The target was the large ribosomal subunit protein bL27 from Dichelobacter nodosus.

Target sequence: MAHKKAGGSSRNGRDSKAKRLGIKRFGGELVSAGSILVRQRGTPFHAGENVGMGKDHTLFATATGKVSFSIRGAEKRRFVSVEEIQS

Starting binder sequence: DPDEIELNLVKQLAGVAKGQGDKEKAMAIIKEVLDERGVSEEEIEYIIEKVKKLFDEGDYEQIFLSLMAIFADQSDEPAIEVLESLLEKLQQ

All structures and binding changes described here were computational predictions, not laboratory measurements.

## Variant 1: M68Y

The edit M68Y replaced a methionine in binder helix 4 that lay against target Phe45 and Arg78. It was flagged for a possible slight loss of predicted affinity, and the starting design was retained. The tyrosine kept both partners and new hydrogen bonds appeared elsewhere, so the contacts did not explain the decline.

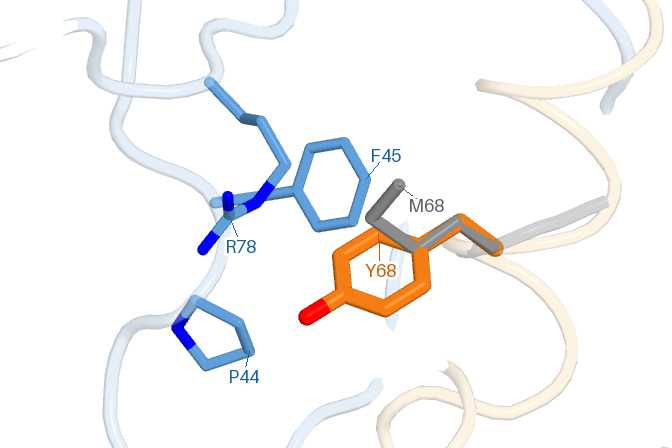
M68Y beside target Pro44, Phe45 and Arg78, with the old side chain in gray, the new one in orange and target residues in blue. Throughout, dashed lines are the polar contacts of just the one model drawn; the text counts only contacts that most of the models share.

## Variant 2: R37Q

In binder helix 2, R37Q neutralized an arginine that only grazed target Lys19. The prediction suggested essentially unchanged binding, and the edit was not kept. Glutamine made similarly faint contact with target Lys17 and Lys19, so the position probably contributed little.

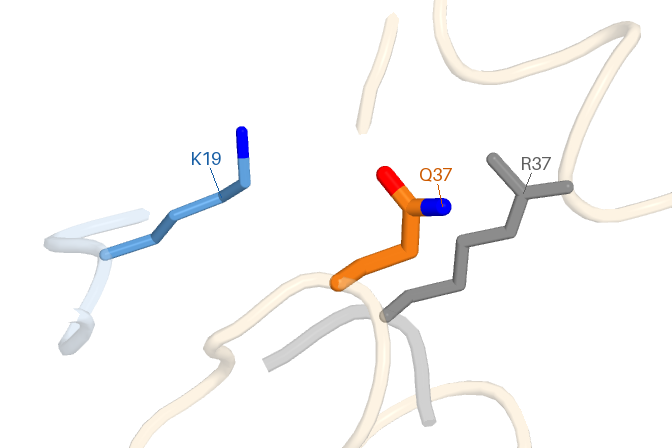
R37Q near target Lys19.

## Variant 3: I70R/D73M

I70R/D73M altered two residues of binder helix 4. Ile70 had rested against target Leu21, Ile23 and Phe26, while Asp73 had contacted target Arg39 and Gln40 and hydrogen-bonded through its backbone to Arg41. Predicted binding improved relative to the start, making this the best design so far.

The binder shifted its pose. Its Arg70 lay against target Ile23 and Phe26, its Met73 spread across target Gly22, Ile23, Gln40, Pro44 and Phe45, and its Glu57 paired with target Lys66. Methionine plausibly suited that largely nonpolar patch better than aspartate, although the effects of the two edits could not be separated.

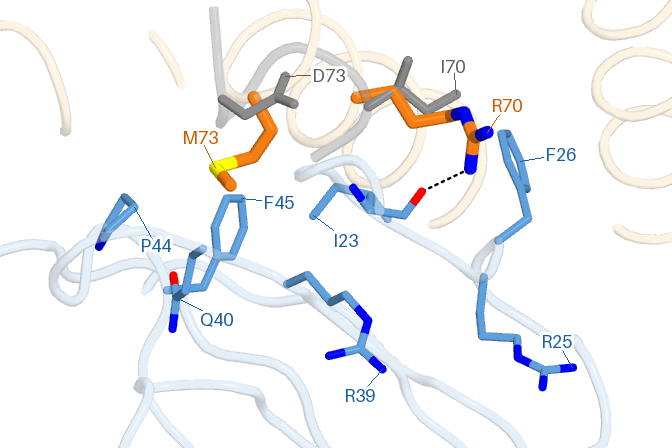
I70R/D73M with target Ile23, Phe26, Gln40 and Phe45, the old binder superimposed on the new pose.

## Variant 4: D3E

D3E lengthened an acidic side chain in binder helix 1. Asp3 touched target Lys76, having lost its salt bridge to target Arg78 in the previous variant. In essence, the edit pushed predicted binding upward, and it was carried forward. Glu3 contacted both residues and restored the bridge, probably because the extra methylene brought its carboxylate within reach of the arginine.

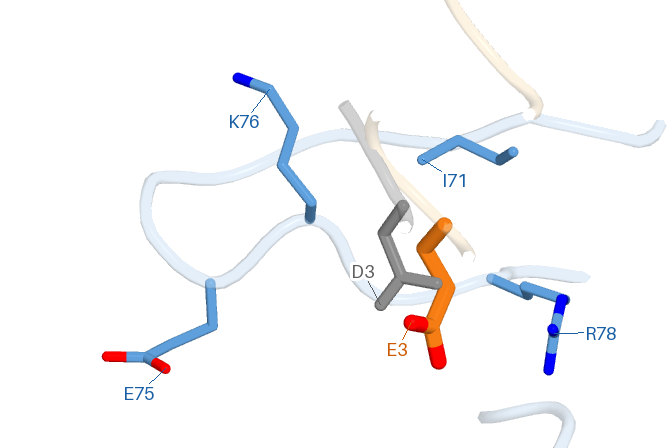
D3E with target Ile71, Glu75, Lys76 and Arg78.

## Variant 5: E3P/A69V/M73P

E3P/A69V/M73P replaced the binder's salt-bridging Glu3, its Ala69, which faced target Ile23, Phe45 and Phe69, and its Met73, which covered the patch around target Gly22 and Phe45. The model flagged a possible loss of affinity, and the edits were dropped.

Val69 kept the alanine's partners, but Pro3 could not form the salt bridge, and Pro73 reached only target Gly22 and Phe45. Proline also lacks a backbone amide hydrogen, so either substitution may have disturbed its helix.

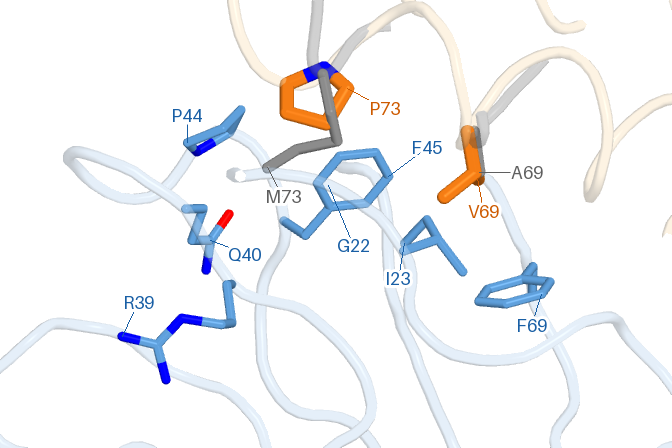
A69V/M73P with target Gly22, Ile23, Phe45 and Phe69.

## Variant 6: K50N/R70M/M73E

K50N/R70M/M73E spanned binder helices 3 and 4. Lys50 had lain against target Phe26 and Glu29, Arg70 by then only brushed target Ile23, and Met73 occupied its nonpolar patch. The calculation suggested poorer binding, leaving the best design so far in place.

Asn50 retained only target Phe26, while Met70 contacted target Leu21, Ile23 and Phe26. Glu73 left most of the patch and paired with target Arg78. Lost packing may have outweighed these gains, but no single edit could be blamed.

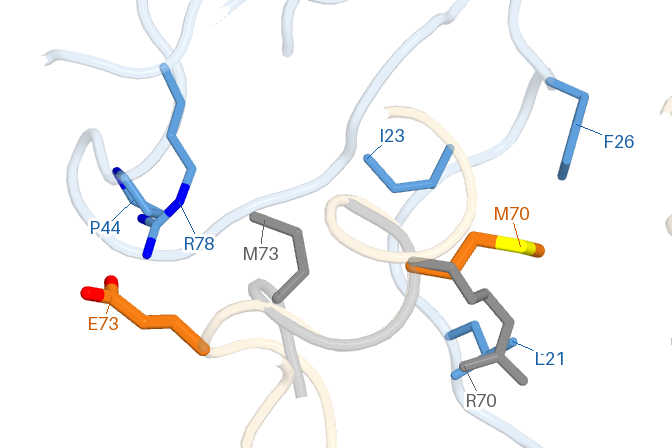
R70M/M73E with target Leu21, Ile23, Phe26, Pro44 and Arg78, the old binder superimposed on the new pose.

## Variant 7: D35E/V51S/P78A

Of the binder residues changed in D35E/V51S/P78A, only Val51 in helix 3 had a steady partner, target Phe26. Asp35 and Pro78 sat in helices 2 and 5. Binding was predicted to improve on the best design so far, and all three edits were adopted.

Ser51 only skimmed target Phe26, and the other two positions still made no lasting contact. Elsewhere, binder Arg70 settled against target Ile23, and binder Asp76 gained a salt bridge to target Arg78. The benefit was probably indirect, perhaps a small adjustment of the helices, and could not be assigned to one edit.

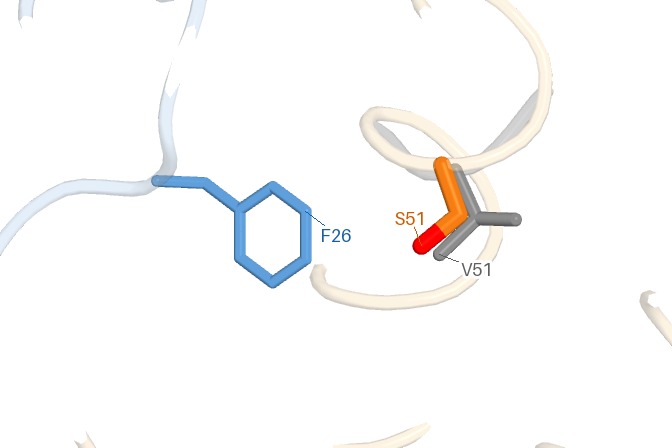
V51S beside target Phe26.

## Variant 8: Y46H

Y46H replaced a tyrosine in binder helix 3 that leaned on target Phe26 and Glu29, hydrogen-bonding to the backbone of the first and the side chain of the second. In effect, predicted binding moved in neither direction, and tyrosine was retained. Histidine scarcely reached target Glu29, which implied that the original contacts added little, possibly because water competed for the same polar groups.

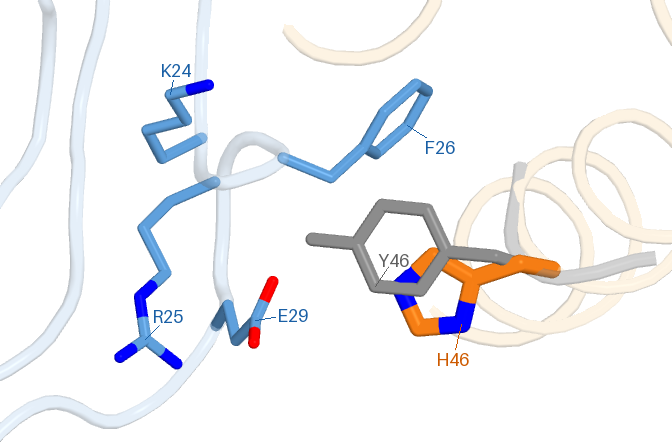
Y46H with target Lys24, Arg25, Phe26 and Glu29.

## Variant 9: R70M

R70M was next made alone. Binder Arg70 now contacted target Ile23 and hydrogen-bonded to the target backbone at Ile23 and Arg25. The prediction flagged a possible drop in affinity, so arginine stayed. Methionine lay against target Ile23 and Phe26 but formed neither bond, suggesting that this loop was better matched by a hydrogen-bond donor than by nonpolar contact alone.

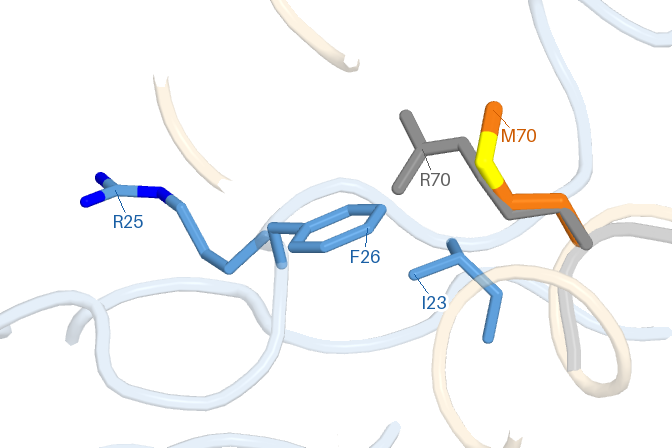
R70M with target Ile23, Arg25 and Phe26.

## Variant 10: A69V/R70Y/M73P

A69V/R70Y/M73P changed three residues of binder helix 4 that all touched target Ile23. Ala69 and Met73 also met target Phe45, while Arg70 held the loop backbone. Modelling suggested weaker binding, and the variant was set aside.

Val69 and Tyr70 both contacted target Lys24 instead of Ile23, and Pro73 touched only target Pro44 and Phe45. The bonds to the loop disappeared, as did the salt bridge from binder Glu3, and any of these losses could have contributed.

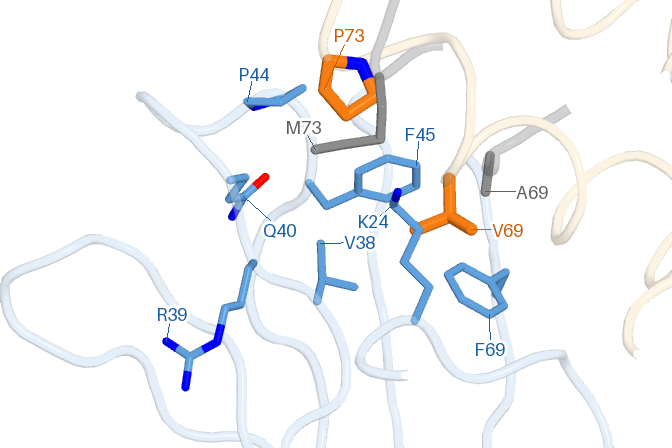
A69V/M73P with target Lys24, Val38, Pro44, Phe45 and Phe69.

## Variant 11: M68Q/M73I

M68Q/M73I exchanged two binder methionines. Met68 had contacted target Ile71 and Arg78, and Met73 had covered target Gly22, Ile23, Val38, Gln40 and Phe45. Computed binding was about level with the best design so far, and neither edit was kept.

Gln68 touched its partners only lightly, whereas Ile73 preserved contact with target Gly22, Gln40 and Phe45. Unless the edits offset each other, another aliphatic residue appeared acceptable at position 73.

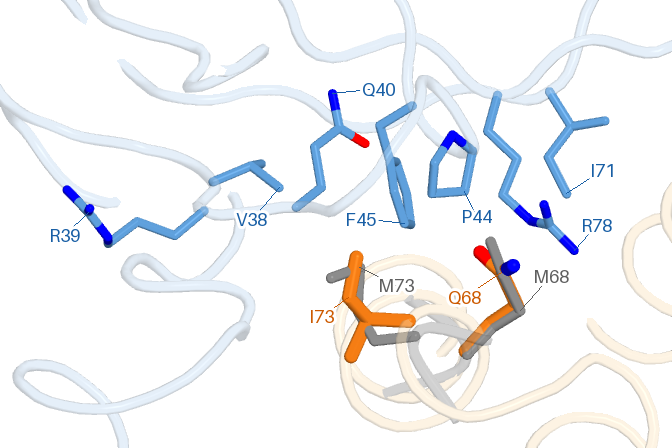
M68Q/M73I with target Gln40, Phe45, Ile71 and Arg78.

## Variant 12: E57S/Q62N

E57S/Q62N shortened two binder side chains facing a target strand. Glu57 in helix 3 now only grazed target Lys66, while Gln62 in helix 4 touched target Ser68 and hydrogen-bonded to the backbone of Phe69. Put simply, the pair drove predicted binding far downward and was rejected.

Ser57 had no steady partner, and Asn62 lay against target Gly27 without the hydrogen bond. Asparagine was probably too short to reach the strand backbone, though that edit was not tested alone.

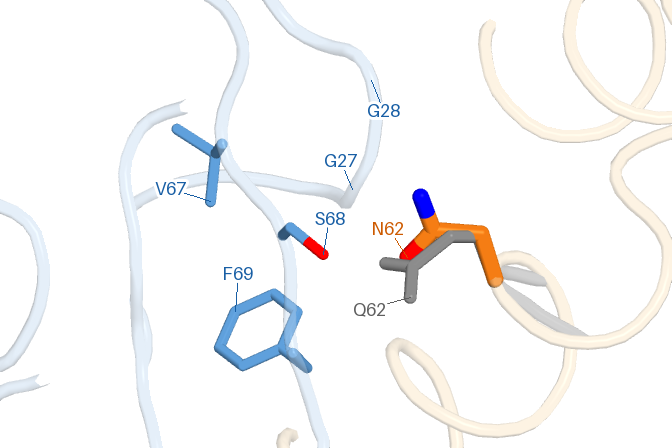
Q62N with target Gly27, Ser68 and Phe69.

## Variant 13: E6D/S66Y/R70A

E6D/S66Y/R70A altered three polar binder residues. Glu6 had formed a salt bridge with target Arg78, Ser66 had sat against target Phe26 and Phe69 while bonding to the Gly27 backbone, and Arg70 had held the same loop. The variant was flagged for a large predicted loss of affinity and was discarded.

The binder could not be placed reliably, so no new contacts could be described. Tyrosine may have overfilled the space between the phenylalanines, while the two shorter residues may have forfeited polar contacts.

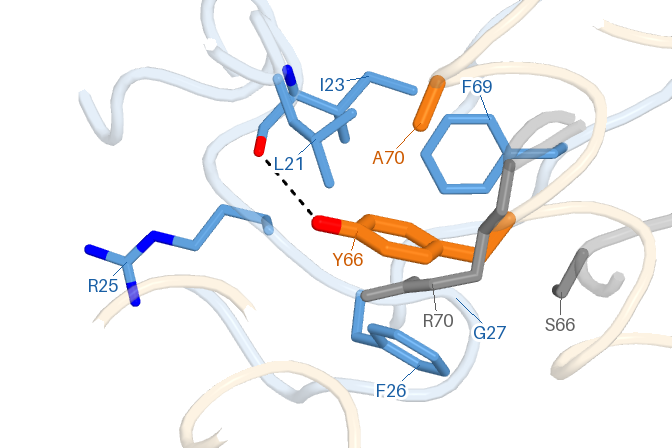
S66Y/R70A with target Ile23, Arg25, Phe26, Gly27 and Phe69.

## Variant 14: A28S/K50A/E77D

A28S/K50A/E77D changed binder Lys50, which lay against target Phe26 and Glu29, together with two residues in helices 2 and 5 that lacked steady target contacts. The computed result pointed to poorer binding, and the edits were not retained.

Ala50 kept only target Phe26, and the other two positions remained uninvolved. As with the earlier asparagine, a shorter residue at position 50 missed target Glu29. Length may therefore have mattered, although both variants carried other edits.

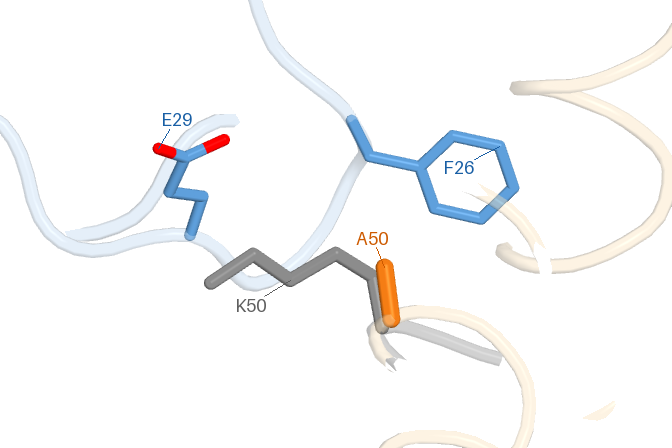
K50A with target Phe26 and Glu29.

## Variant 15: Y46H/I47M/M73Y

Y46H/I47M/M73Y replaced binder Tyr46 and Ile47, both neighbours of target Phe26, along with Met73 on the patch around target Phe45. Predicted binding was greatly weakened relative to the best design so far, which stood.

Met47 maintained its contact and His46 largely withdrew. Tyr73 moved to target Leu21 and Gly22, bonding to the Leu21 backbone. Since Y46H alone had been neutral, a poor fit of the aromatic ring at position 73 seemed plausible, although I47M could not be excluded.

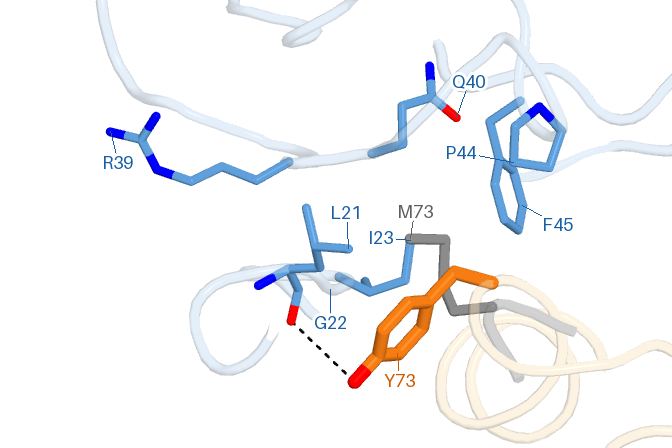
M73Y with target Leu21, Gly22, Ile23, Gln40 and Phe45.

## Variant 16: M73E

M73E, now made alone, placed a charge where the binder's methionine had met target Gly22, Ile23, Val38, Gln40 and Phe45. In short, it sent predicted binding steeply downward and was not adopted.

Glutamate hydrogen-bonded to the target backbone at Gly22 and Ile23 but abandoned Val38, Gln40 and Phe45. New salt bridges from binder Glu42 and Glu43 did not compensate, supporting the inference that position 73 needed to supply nonpolar packing.

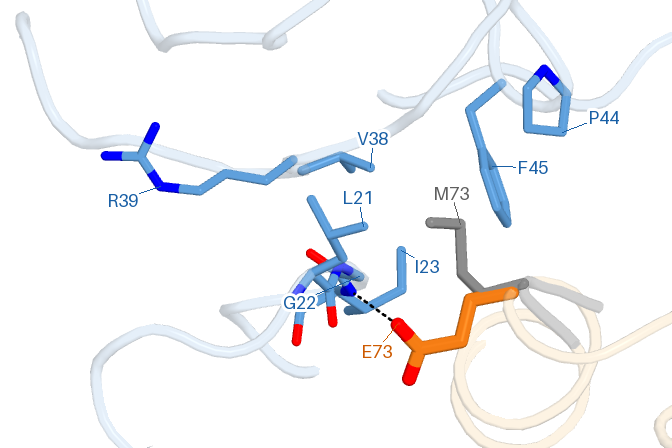
M73E with target Gly22, Ile23, Val38 and Phe45.

## Variant 17: A72Y

A72Y enlarged an alanine in binder helix 4 that sat against target Phe45 and Arg78. The model flagged a possible large loss of affinity, and alanine was kept.

Tyrosine retained both partners and added target Pro44. However, binder Glu3 lost its packing against target Lys76 and Arg78, and binder Leu54 parted from target Gly27. The ring probably acted as a wedge that disturbed the fit elsewhere.

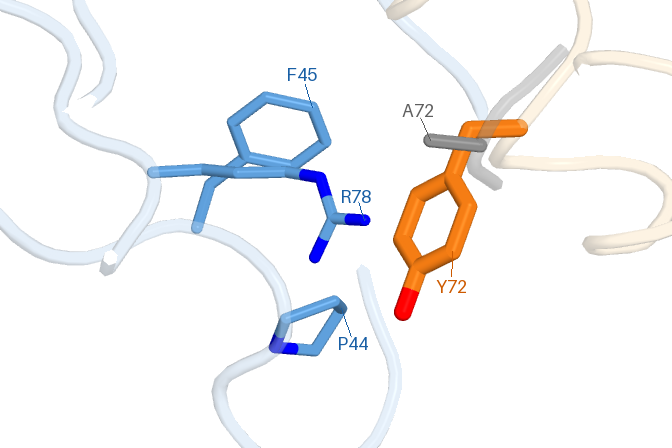
A72Y with target Pro44, Phe45 and Arg78.

## The final design and the target's preferences

The best design overall was variant 7, which carried D3E/D35E/V51S/I70R/D73M/P78A. It had a confidently modelled interface and was predicted to bind far better than the start.

Final binder sequence: DPEEIELNLVKQLAGVAKGQGDKEKAMAIIKEVLEERGVSEEEIEYIIEKSKKLFDEGDYEQIFLSLMARFAMQSDEAAIEVLESLLEKLQQ

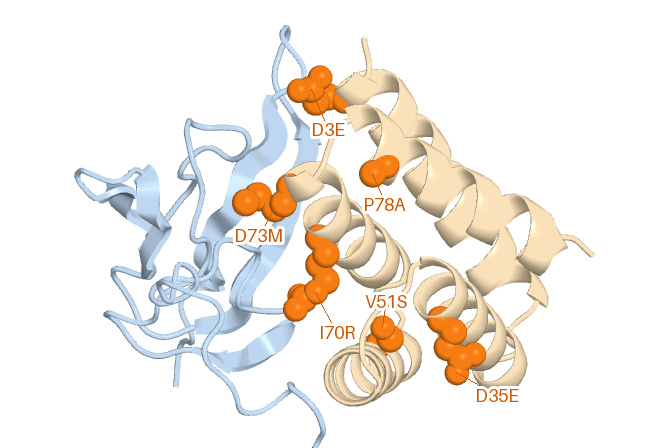
The final complex, with the target in pale blue, the binder in pale orange and side chains differing from the start as orange spheres.

The predictions favored an interface centred on binder helix 4. The clearest preferences, each supported by a single edit, were for methionine over glutamate at position 73, an arginine at 70 bonding to the target's loop backbone, and a small residue at 72. Combined edits suggested, less firmly, that isoleucine could serve at 73 and that binder Gln62 and Ser66 were worth preserving for their hydrogen bonds to the target backbone.

Around this core, binder Ile47, Lys50, Leu54 and Leu67 supplied aliphatic surface for target Phe26. Binder Glu3, Glu6 and Asp76 paired with target Arg78, with glutamate preferred to aspartate at position 3. Binder positions 37 and 46 tolerated the substitutions tried alone. The predictions disfavored an acid at 73 and a bulky ring at 72, as well as variants that put prolines into the contacting helices, placed tyrosine at 66 or 73, or shortened the side chains that reached the target backbone from helix 4.